The target is the chemotaxis protein CheW from Trichocoleus, or possibly one domain of it.

Target sequence: MLMLLFAIDDERYALESQQVVEVLPLIGLTKPHQAPAYVSGLLHYRGHMVPVVDLCQRVRRRPCRSYLSTRIIVARFLSAENQTQILGLLAERVTQTFNTSSATLVPAGMVVDTAPYLGKRLMDTQGVIQCLDVEHLLSPVQLPPTQVIDLPVVQ

Starting minibinder sequence: MDELKEFLKFFFYNAKIEEAEEKEENGEKFYEVKATSYYFSFDYKSVYTVHLYEDGEFLIVGEEQ

Computed backbone of the complex, before any changes:
């Protein structure tokens, strides 16, 4: 199956291509009044205000660099309420896809980093690829008390 | 060509394929595709050069913004 590759600190991360709605260039975002540090802004996308998670800030506590290959991945996922929602992901080196037929699953017992948004790990000839679990990238506990970031529901 | 459009649609939604040329390097065949994406809500254009391989993988090898 095809996966979209991207990078955080020279480590390869991936998202299933079926979850990708569209990949946008790095464009200006509307700054929220209050939001967790890893929310870089709000994207006006097809009539929705979509929060954008800065993946470098979320995972490594530093913002993405503004490279030409830094992009916004508009992704869909099923919520706990079984509704399809969308979220923006700001990521570095969004330049290629990867076919999982050439990779092997890394056993779970060999992984030290176990954050909720980390999915399975794959291994190919060039090393490890860390899959993301998009539905766990936003934490309700970290949202500002006076502002709730509602994820748009699509169908 | 329909495979090219289907493959590019999730990355380059509403992209126009300008050129596509079959190439071979080191015994590996691929298409080199030049595509223009228009992001109408942002009045923004990006021009990409993409290598598309037989297994459905692609690699962006050039971009202009």
């Amino acid at each position: 199956m095809l996966m979209l590759l991207f990078a955080i600190d020279d480590e390869r991360y991936a998202l299933e291509s079926q979850q990708v709605v569209e990949v946008l260039p790095l464009i200006g975002l509307t700054k929220p009044h209050q939001a967790p540090a890893y929310v870089s802004g709000l994207l006006h996308y097809r009539g929705h205000m979509v929060p954008v998670v800065d993946l470098c800030q979320r995972v490594r506590r530093r913002p993405c660099r503004s490279y030409l290959s830094t992009r916004i991945i508009v992704a869909r996922f099923l919520s706990a309420e079984n509704q399809t929602q969308i979220l923006g992901l700001l990521a570095e080196r969004v330049t290629q896809t990867f076919n999982t037929s050439s990779a092997t699953l890394v056993p779970a017992g060999m992984v030290v980093d176990t954050a909720p948004y980390l999915g399975k790990r794959l291994m190919d000839t060039q090393g490890v690829i860390q899959c993301l679990d998009v539905e766990h990238l936003l934490s309700p506990v970290q949202l500002p008390p006076t502002q709730v970031i509602d994820l748009p529901v699509v169908q | 060509m329909d495979e090219l459009k289907e493959f590019l649609k999730f990355f380059f939604y509403n992209a126009k394929i300008e050129e596509a040329e079959e190439k071979e390097e080191n015994g590996e065949k691929f298409y080199e595709v030049k595509a223009t994406s228009y992001y109408f809500s942002f009045d923004y254009k990006s021009v990409y050069t993409v290598h598309l391989y037989e297994d459905g993988e692609f690699l962006i090898v050039g971009e202009e913004q």

All structures and binding effects described here are inferred by computation, not observed in experiments.

The first mutant makes the edits E57D, I60Y and E63D in the binder's fourth strand. In the starting design, our initial template, E57 lies against target T97, F98 and N99, I60 pairs its backbone with target T95, and E63 touches target L68 and forms a salt bridge with R71. Predicted binding is sharply reduced, and no reliable pose emerges. The shorter aspartates may fall short of their partners, or tyrosine may crowd the strand.

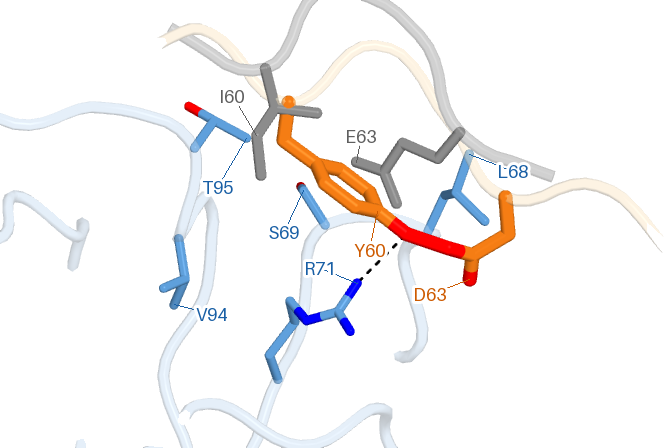
I60Y and E63D near target L68, R71 and T95, with old side chains in gray, new ones in orange and target residues in blue. The close-ups each come from a single predicted structure, whose polar contacts are dashed; a bond that most other predictions lack is treated as absent in the text.

The next mutant combines Y13W, Y48F and I60L. Loop residue Y13 rests on target E22 and R46, Y48 in the third strand grazes target R71, and I60 adjoins target T95. The modelled interface deteriorates. The binder's placement becomes uncertain, so contacts cannot show why, although leucine generally suits a strand less well than β-branched isoleucine.

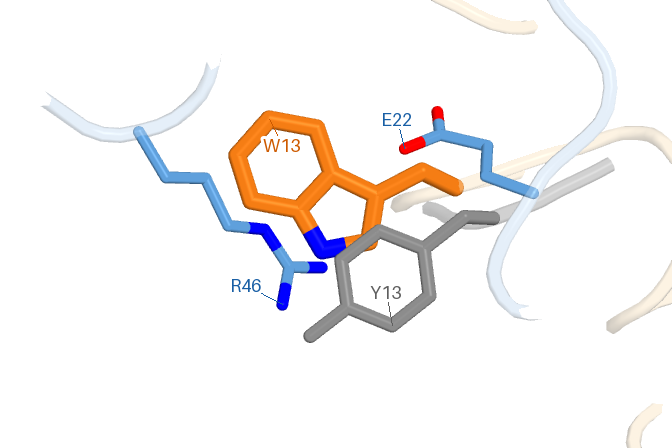
Y13W beside target E22 and R46.

S41E and F42Y alter neighbors in a binder loop. S41 has no lasting target contact, while F42 sits on a hydrophobic patch formed by target L24, I27 and L43. Predicted binding is greatly improved, and this mutant becomes the template. Y42 keeps the patch and adds a hydrogen bond to the backbone of target H44, while E41 bonds to the backbone of target R46. Both edits plausibly help by adding polar anchors without sacrificing the ring.

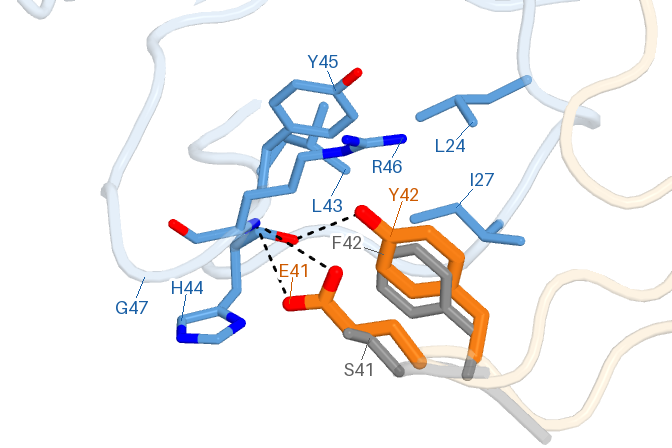
S41E and F42Y with target L24, I27, L43, H44 and R46.

E41D and E57D each shorten an acidic side chain. E41 bonds to the backbone of target R46, and E57 touches target F98 and N99, bonding to the latter's backbone. The modelled interface deteriorates badly. D41 has no steady partner, and D57 keeps its hydrogen bond but no longer nestles against N99. Lost reach at position 41 is a likely contributor.

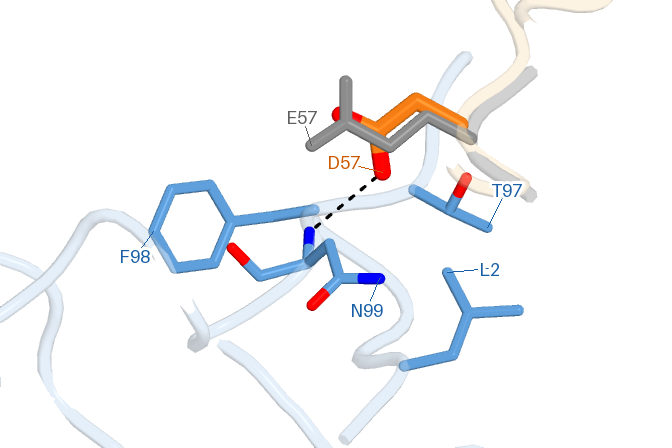
E57D beside target T97, F98 and N99.

Another mutant carries F10V, F11M and I60V. In the template, loop residue F10 meets target S17, V20 and V154, F11 meets target L4, V23, R71 and V94, and I60 pairs with target T95. A large reduction in predicted binding follows. The loop's contacts shift: V10 pairs with the backbone of target V23, M11 lacks the L4 contact, and binder F7 takes up L4, S17 and V20. V60 keeps its contacts, which suggests that the loop is the trouble.

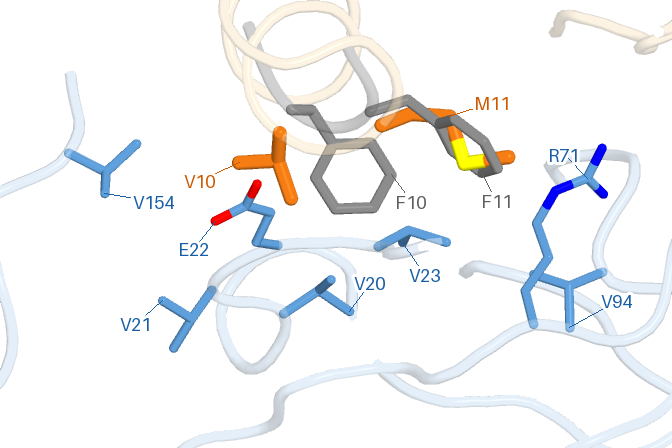
F10V and F11M among target V20, V21, E22, V23, R71 and V94.

F10P, Y13P and L59R come next. F10 touches target S17, V20 and V154, Y13 touches target E22, and L59, in the fourth strand, touches target Q96. The modelled interface improves greatly, making this the template. P10 only skims the target and P13 stays on E22, but binder F11 trades target V94 for L2, S17 and V20. R59 adds a hydrogen bond to Q96. The prolines may stiffen the loop in a shape that seats F11 better, though arginine could share the credit.

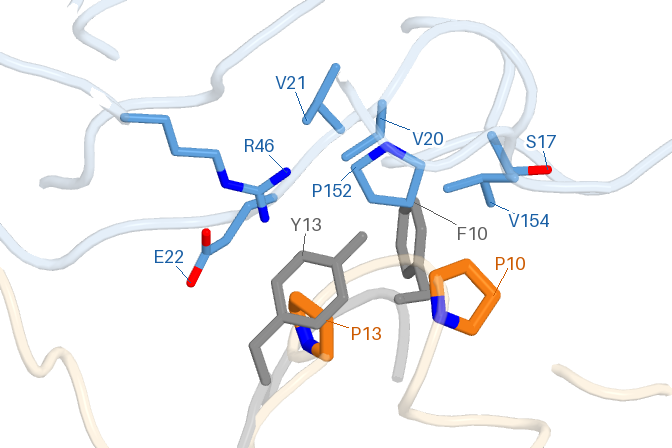
F10P and Y13P near target S17, V20, V21 and E22.

The following mutant has F11Q, F12I and I60Q. F11 now lies among target L2, L4, S17, V20, V23 and T97 and pairs with the V23 backbone. F12 also touches target V23, and I60 adjoins target T95. Predicted binding is much reduced, with no dependable pose. Polar glutamine is probably a poor replacement for a ring in such hydrophobic surroundings, but the other edits may matter too.

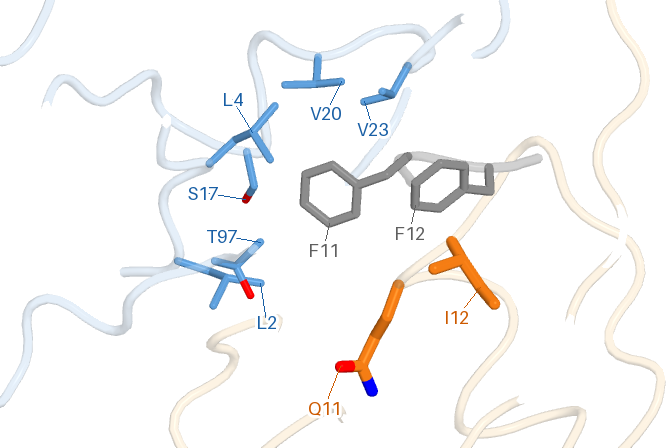
F11Q and F12I, superimposed on the template's pose, with target L2, L4, V20 and V23.

P10T is then paired with F58Y. P10 brushes target V20, V21 and E22, while F58, in the fourth strand, lies on target Q96 and T97 and bonds to T97 through its backbone. The modelled interface deteriorates. Y58 keeps those contacts and adds target T95, but binder E41 loses its bond to target R46. That loss, or a looser loop without proline, may outweigh the gain.

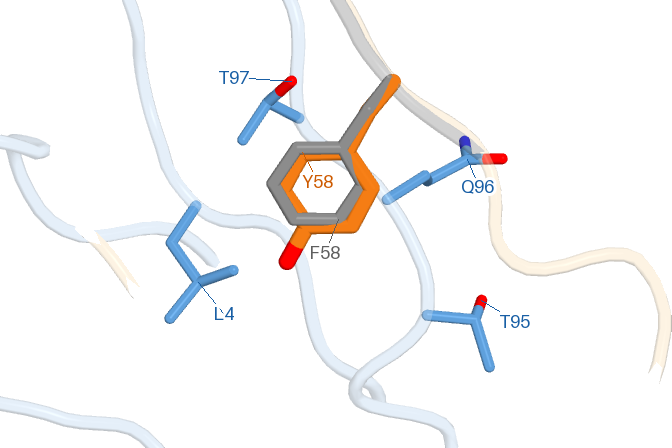
F58Y beside target L4, T95, Q96 and T97.

Y39H and R59F both replace hydrogen-bonding residues. Y39, in the second strand, covers target L24 and P25 and bonds to the V23 backbone, and R59 bonds to target Q96. Here predicted binding is reduced. H39 retains only P25, and F59 touches Q96 without bonding. Binder Q65 settles on target L68, but binder D55 loses its backbone bond to target N99. The missing hydrogen bonds offer a likely explanation.

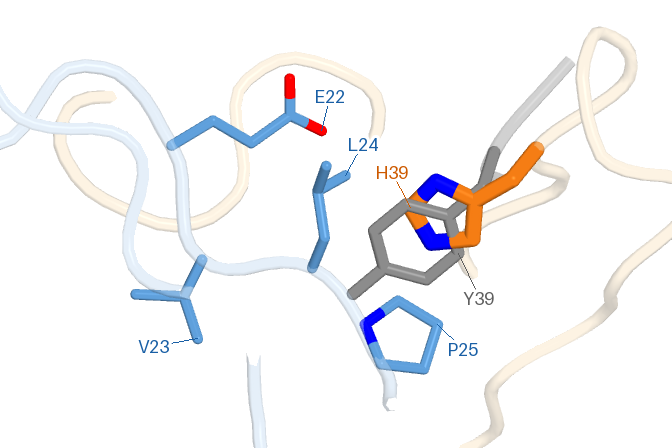
Y39H near target V23, L24 and P25.

With P10D and Y42I, the edits fall on a proline that skims target V20, V21 and E22 and on the tyrosine that spans target L24, I27 and L43 and bonds to H44. The result is a poorer modelled interface. D10 remains peripheral, and binder F7 replaces F11 against target L2. I42 reaches only I27, apparently too short to cover the patch, and its side chain cannot hydrogen-bond.

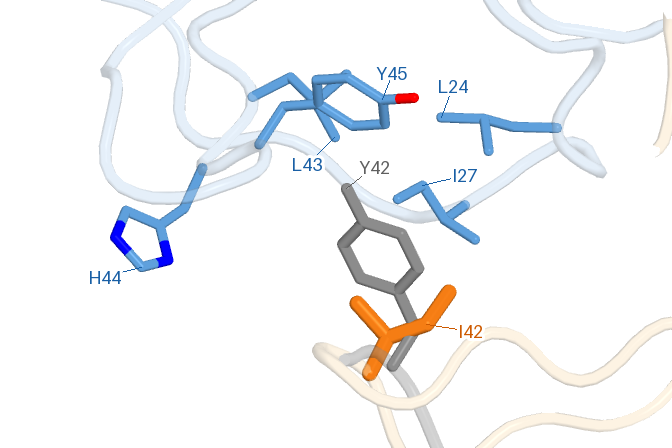
Y42I with target L24, I27, L43 and H44.

E57S and F58W return to the fourth strand, where E57 contacts target F98 and N99 and F58 contacts target Q96 and T97. Predicted binding is improved, and both edits enter the template. W58 preserves the backbone pairing and extends to target L4 and T95, so its larger ring probably fills more space. S57 keeps only F98, suggesting that glutamate's bond to N99 is dispensable. Binder D55 now lies against target N99, and binder E41 bonds to target H44.

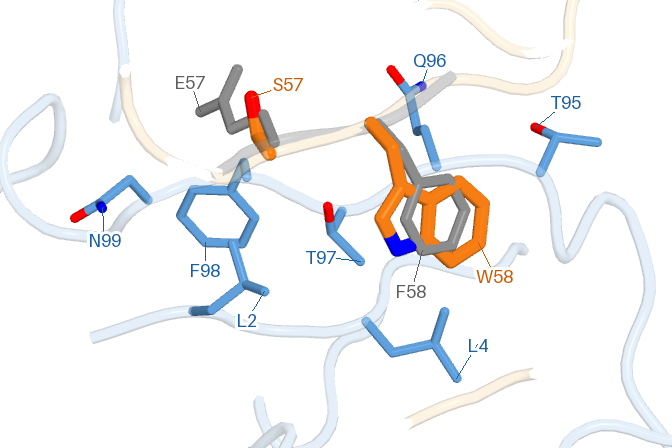
E57S and F58W with target L4, T95, Q96, T97, F98 and N99.

The next edits are P13L, Y42F and I60V. P13 touches target E22, Y42 covers the target's L24 patch and bonds to H44, and I60 pairs with target T95. The modelled interface deteriorates severely, leaving the pose unresolved. Phenylalanine lacks the hydroxyl that presumably reaches H44, but F42 and V60 have each appeared in well-defined complexes, so the lost proline or the combination may be responsible.

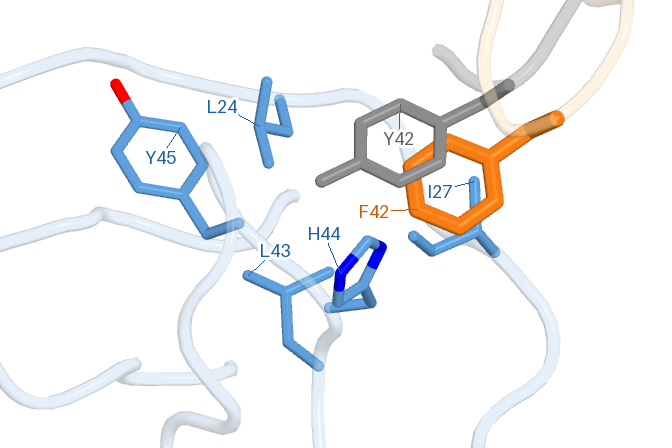
Y42F with target L24, I27, L43 and H44.

E63W and Q65F place aromatic rings near the binder's C-terminus. E63 touches target L68 and forms a salt bridge with R71, while Q65 just brushes target L68. Predicted binding falls steeply, and the binder finds no trustworthy placement. Tryptophan cannot supply the charge that complements R71, and the added bulk may fit poorly.

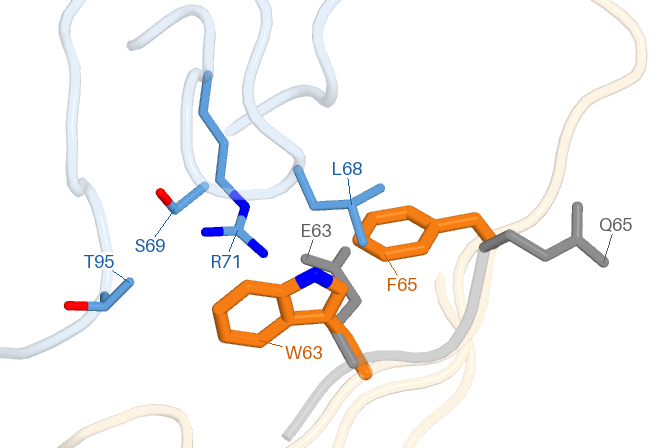
E63W and Q65F, superimposed on the template's pose, near target L68 and R71.

Y42M and W58Y change separate parts of the interface. Y42 contacts target L24, I27, L43 and H44, and W58 contacts target L4, T95, Q96 and T97. Again predicted binding is greatly reduced, without a credible pose. Methionine offers neither ring nor hydroxyl, and tyrosine at position 58 did not reach L4 when modelled earlier, so both sites may be weakened.

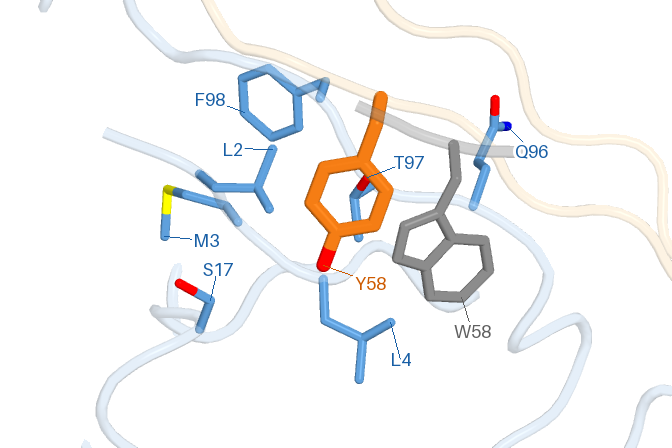
W58Y, superimposed on the template's pose, near target L4, Q96 and T97.

P10T and Y42I, previously tried in different mutants, are now combined. P10 lightly contacts target V20, V21 and E22, and Y42 occupies the target's L24 patch. The modelled interface is far poorer. T10 makes only glancing contacts, and I42 again holds I27 alone. The binder also loses E41's bond to target H44 and D55's close fit against target N99. The recurring loss of coverage suggests that position 42 needs a ring.

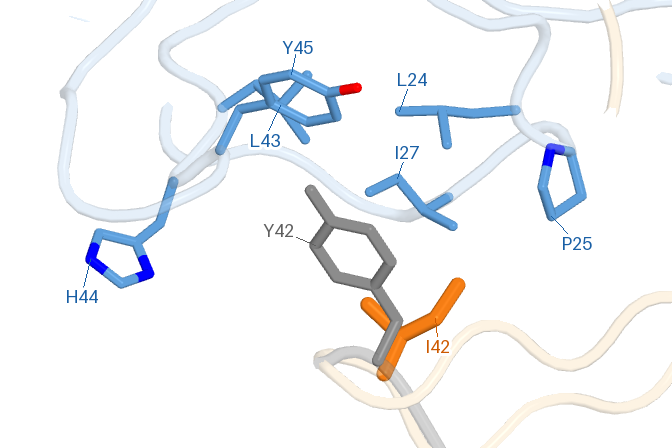
Y42I among target L24, I27, L43 and H44.

P13N and Y39N introduce small amides. P13 rests on target E22, and Y39 lies over target L24 and P25 while bonding to V23. Predicted binding drops substantially. N13 keeps E22, but N39 merely grazes that residue and loses the tyrosine's contacts. Binder F11 no longer pairs with the backbone of target V23, and F12 leaves V23 too, suggesting that P13, Y39 or both help hold this loop in place.

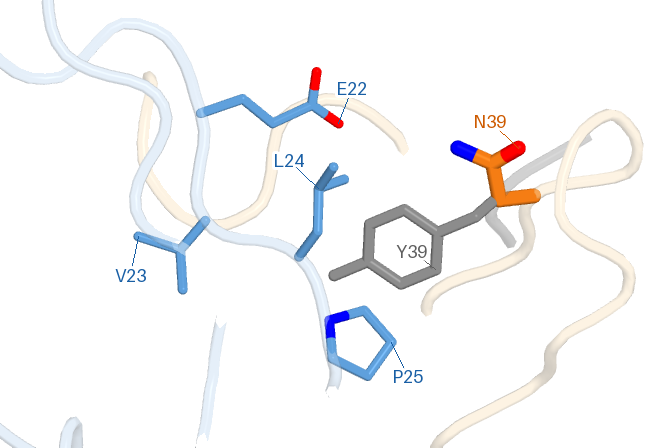
Y39N near target E22, V23, L24 and P25.

Y39Q and Y44L replace binder tyrosines that both touch target P25, Y44 doing so from the third strand. Y39 also contacts target V23 and L24. The modelled interface deteriorates markedly. L44 keeps P25, whereas Q39 exchanges its former contacts for a hydrogen bond to target E22, and binder F11 loses target L2. As with histidine and asparagine, the new side chain seems unable to combine tyrosine's coverage with its reach to V23.

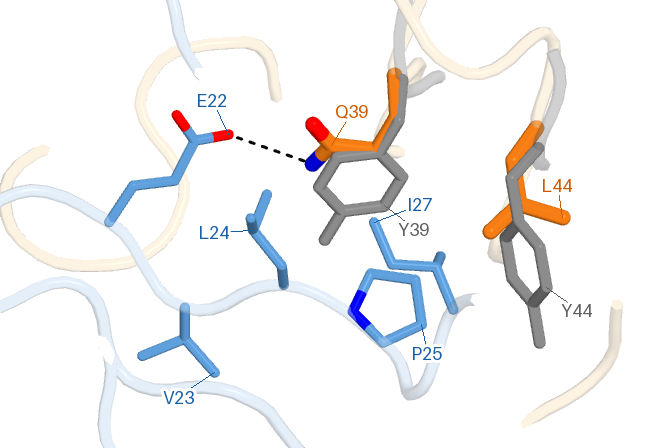
Y39Q and Y44L with target E22, V23, L24 and P25.

A further mutant carries F11Y, F12I and S57D. F11 fills the target site around L2, L4, V20 and V23, F12 touches target V23, and S57 touches target F98. Predicted binding is strongly reduced. Y11 retains only L4, V20 and T97, and I12 has no stable contact. Binder P10 takes over the backbone pairing with target V23, and Y39 loses its bond there. D57 bonds to the F98 backbone, but binder D55 no longer sits snugly on target N99. The added hydroxyl at position 11 may help dislodge the loop from its hydrophobic site.

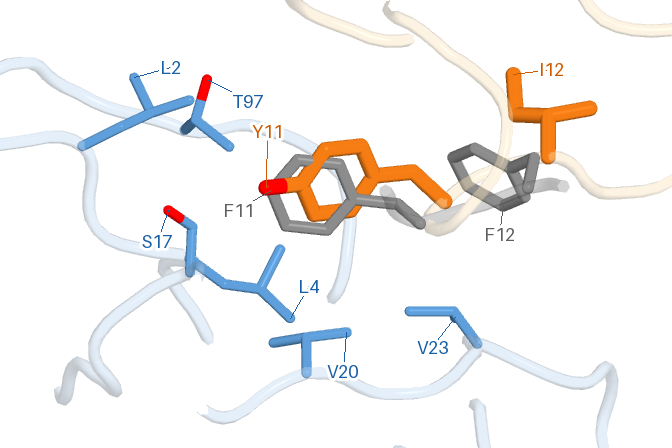
F11Y and F12I among target L2, L4, V20, V23 and T97.

The best design overall is the template carrying F10P, Y13P, S41E, F42Y, E57S, F58W and L59R. Its modelled interface is well defined, and its predicted binding is greatly improved over the start.

Final sequence: MDELKEFLKPFFPNAKIEEAEEKEENGEKFYEVKATSYYFEYDYKSVYTVHLYEDGSWRIVGEEQ

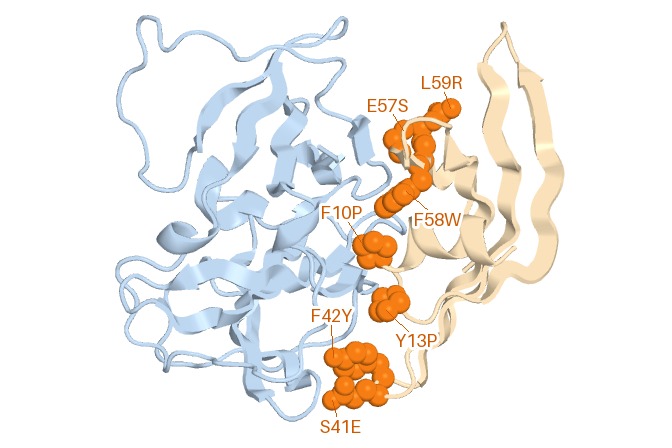
The final complex, with the target in pale blue, the binder in pale orange and side chains that differ from the start as orange spheres.

For this target, the predictions favor aromatic anchors supported by hydrogen bonds, although edits always came in groups and individual roles are inferred. Binder position 11 suits phenylalanine, set among target L2, L4, V20 and V23, with F12 beside it and prolines at 10 and 13. Positions 39 and 42 suit tyrosine, which covers hydrophobic surface around target L24 while bonding to the backbone at V23 and H44, respectively. Glutamate at binder position 41 supplies another polar link.

Along the binder strand that pairs with target T95 and T97, the predictions favor serine at 57, tryptophan at 58 to reach target L4, arginine at 59 for target Q96, and glutamate at 63 for target R71. Isoleucine is the safest choice at 60, since every mutant replacing it fares worse. The changes to avoid are polar groups at binder position 11, smaller side chains at 39 and 42, aspartate at 41 or 57, and bulky rings at 63 and 65.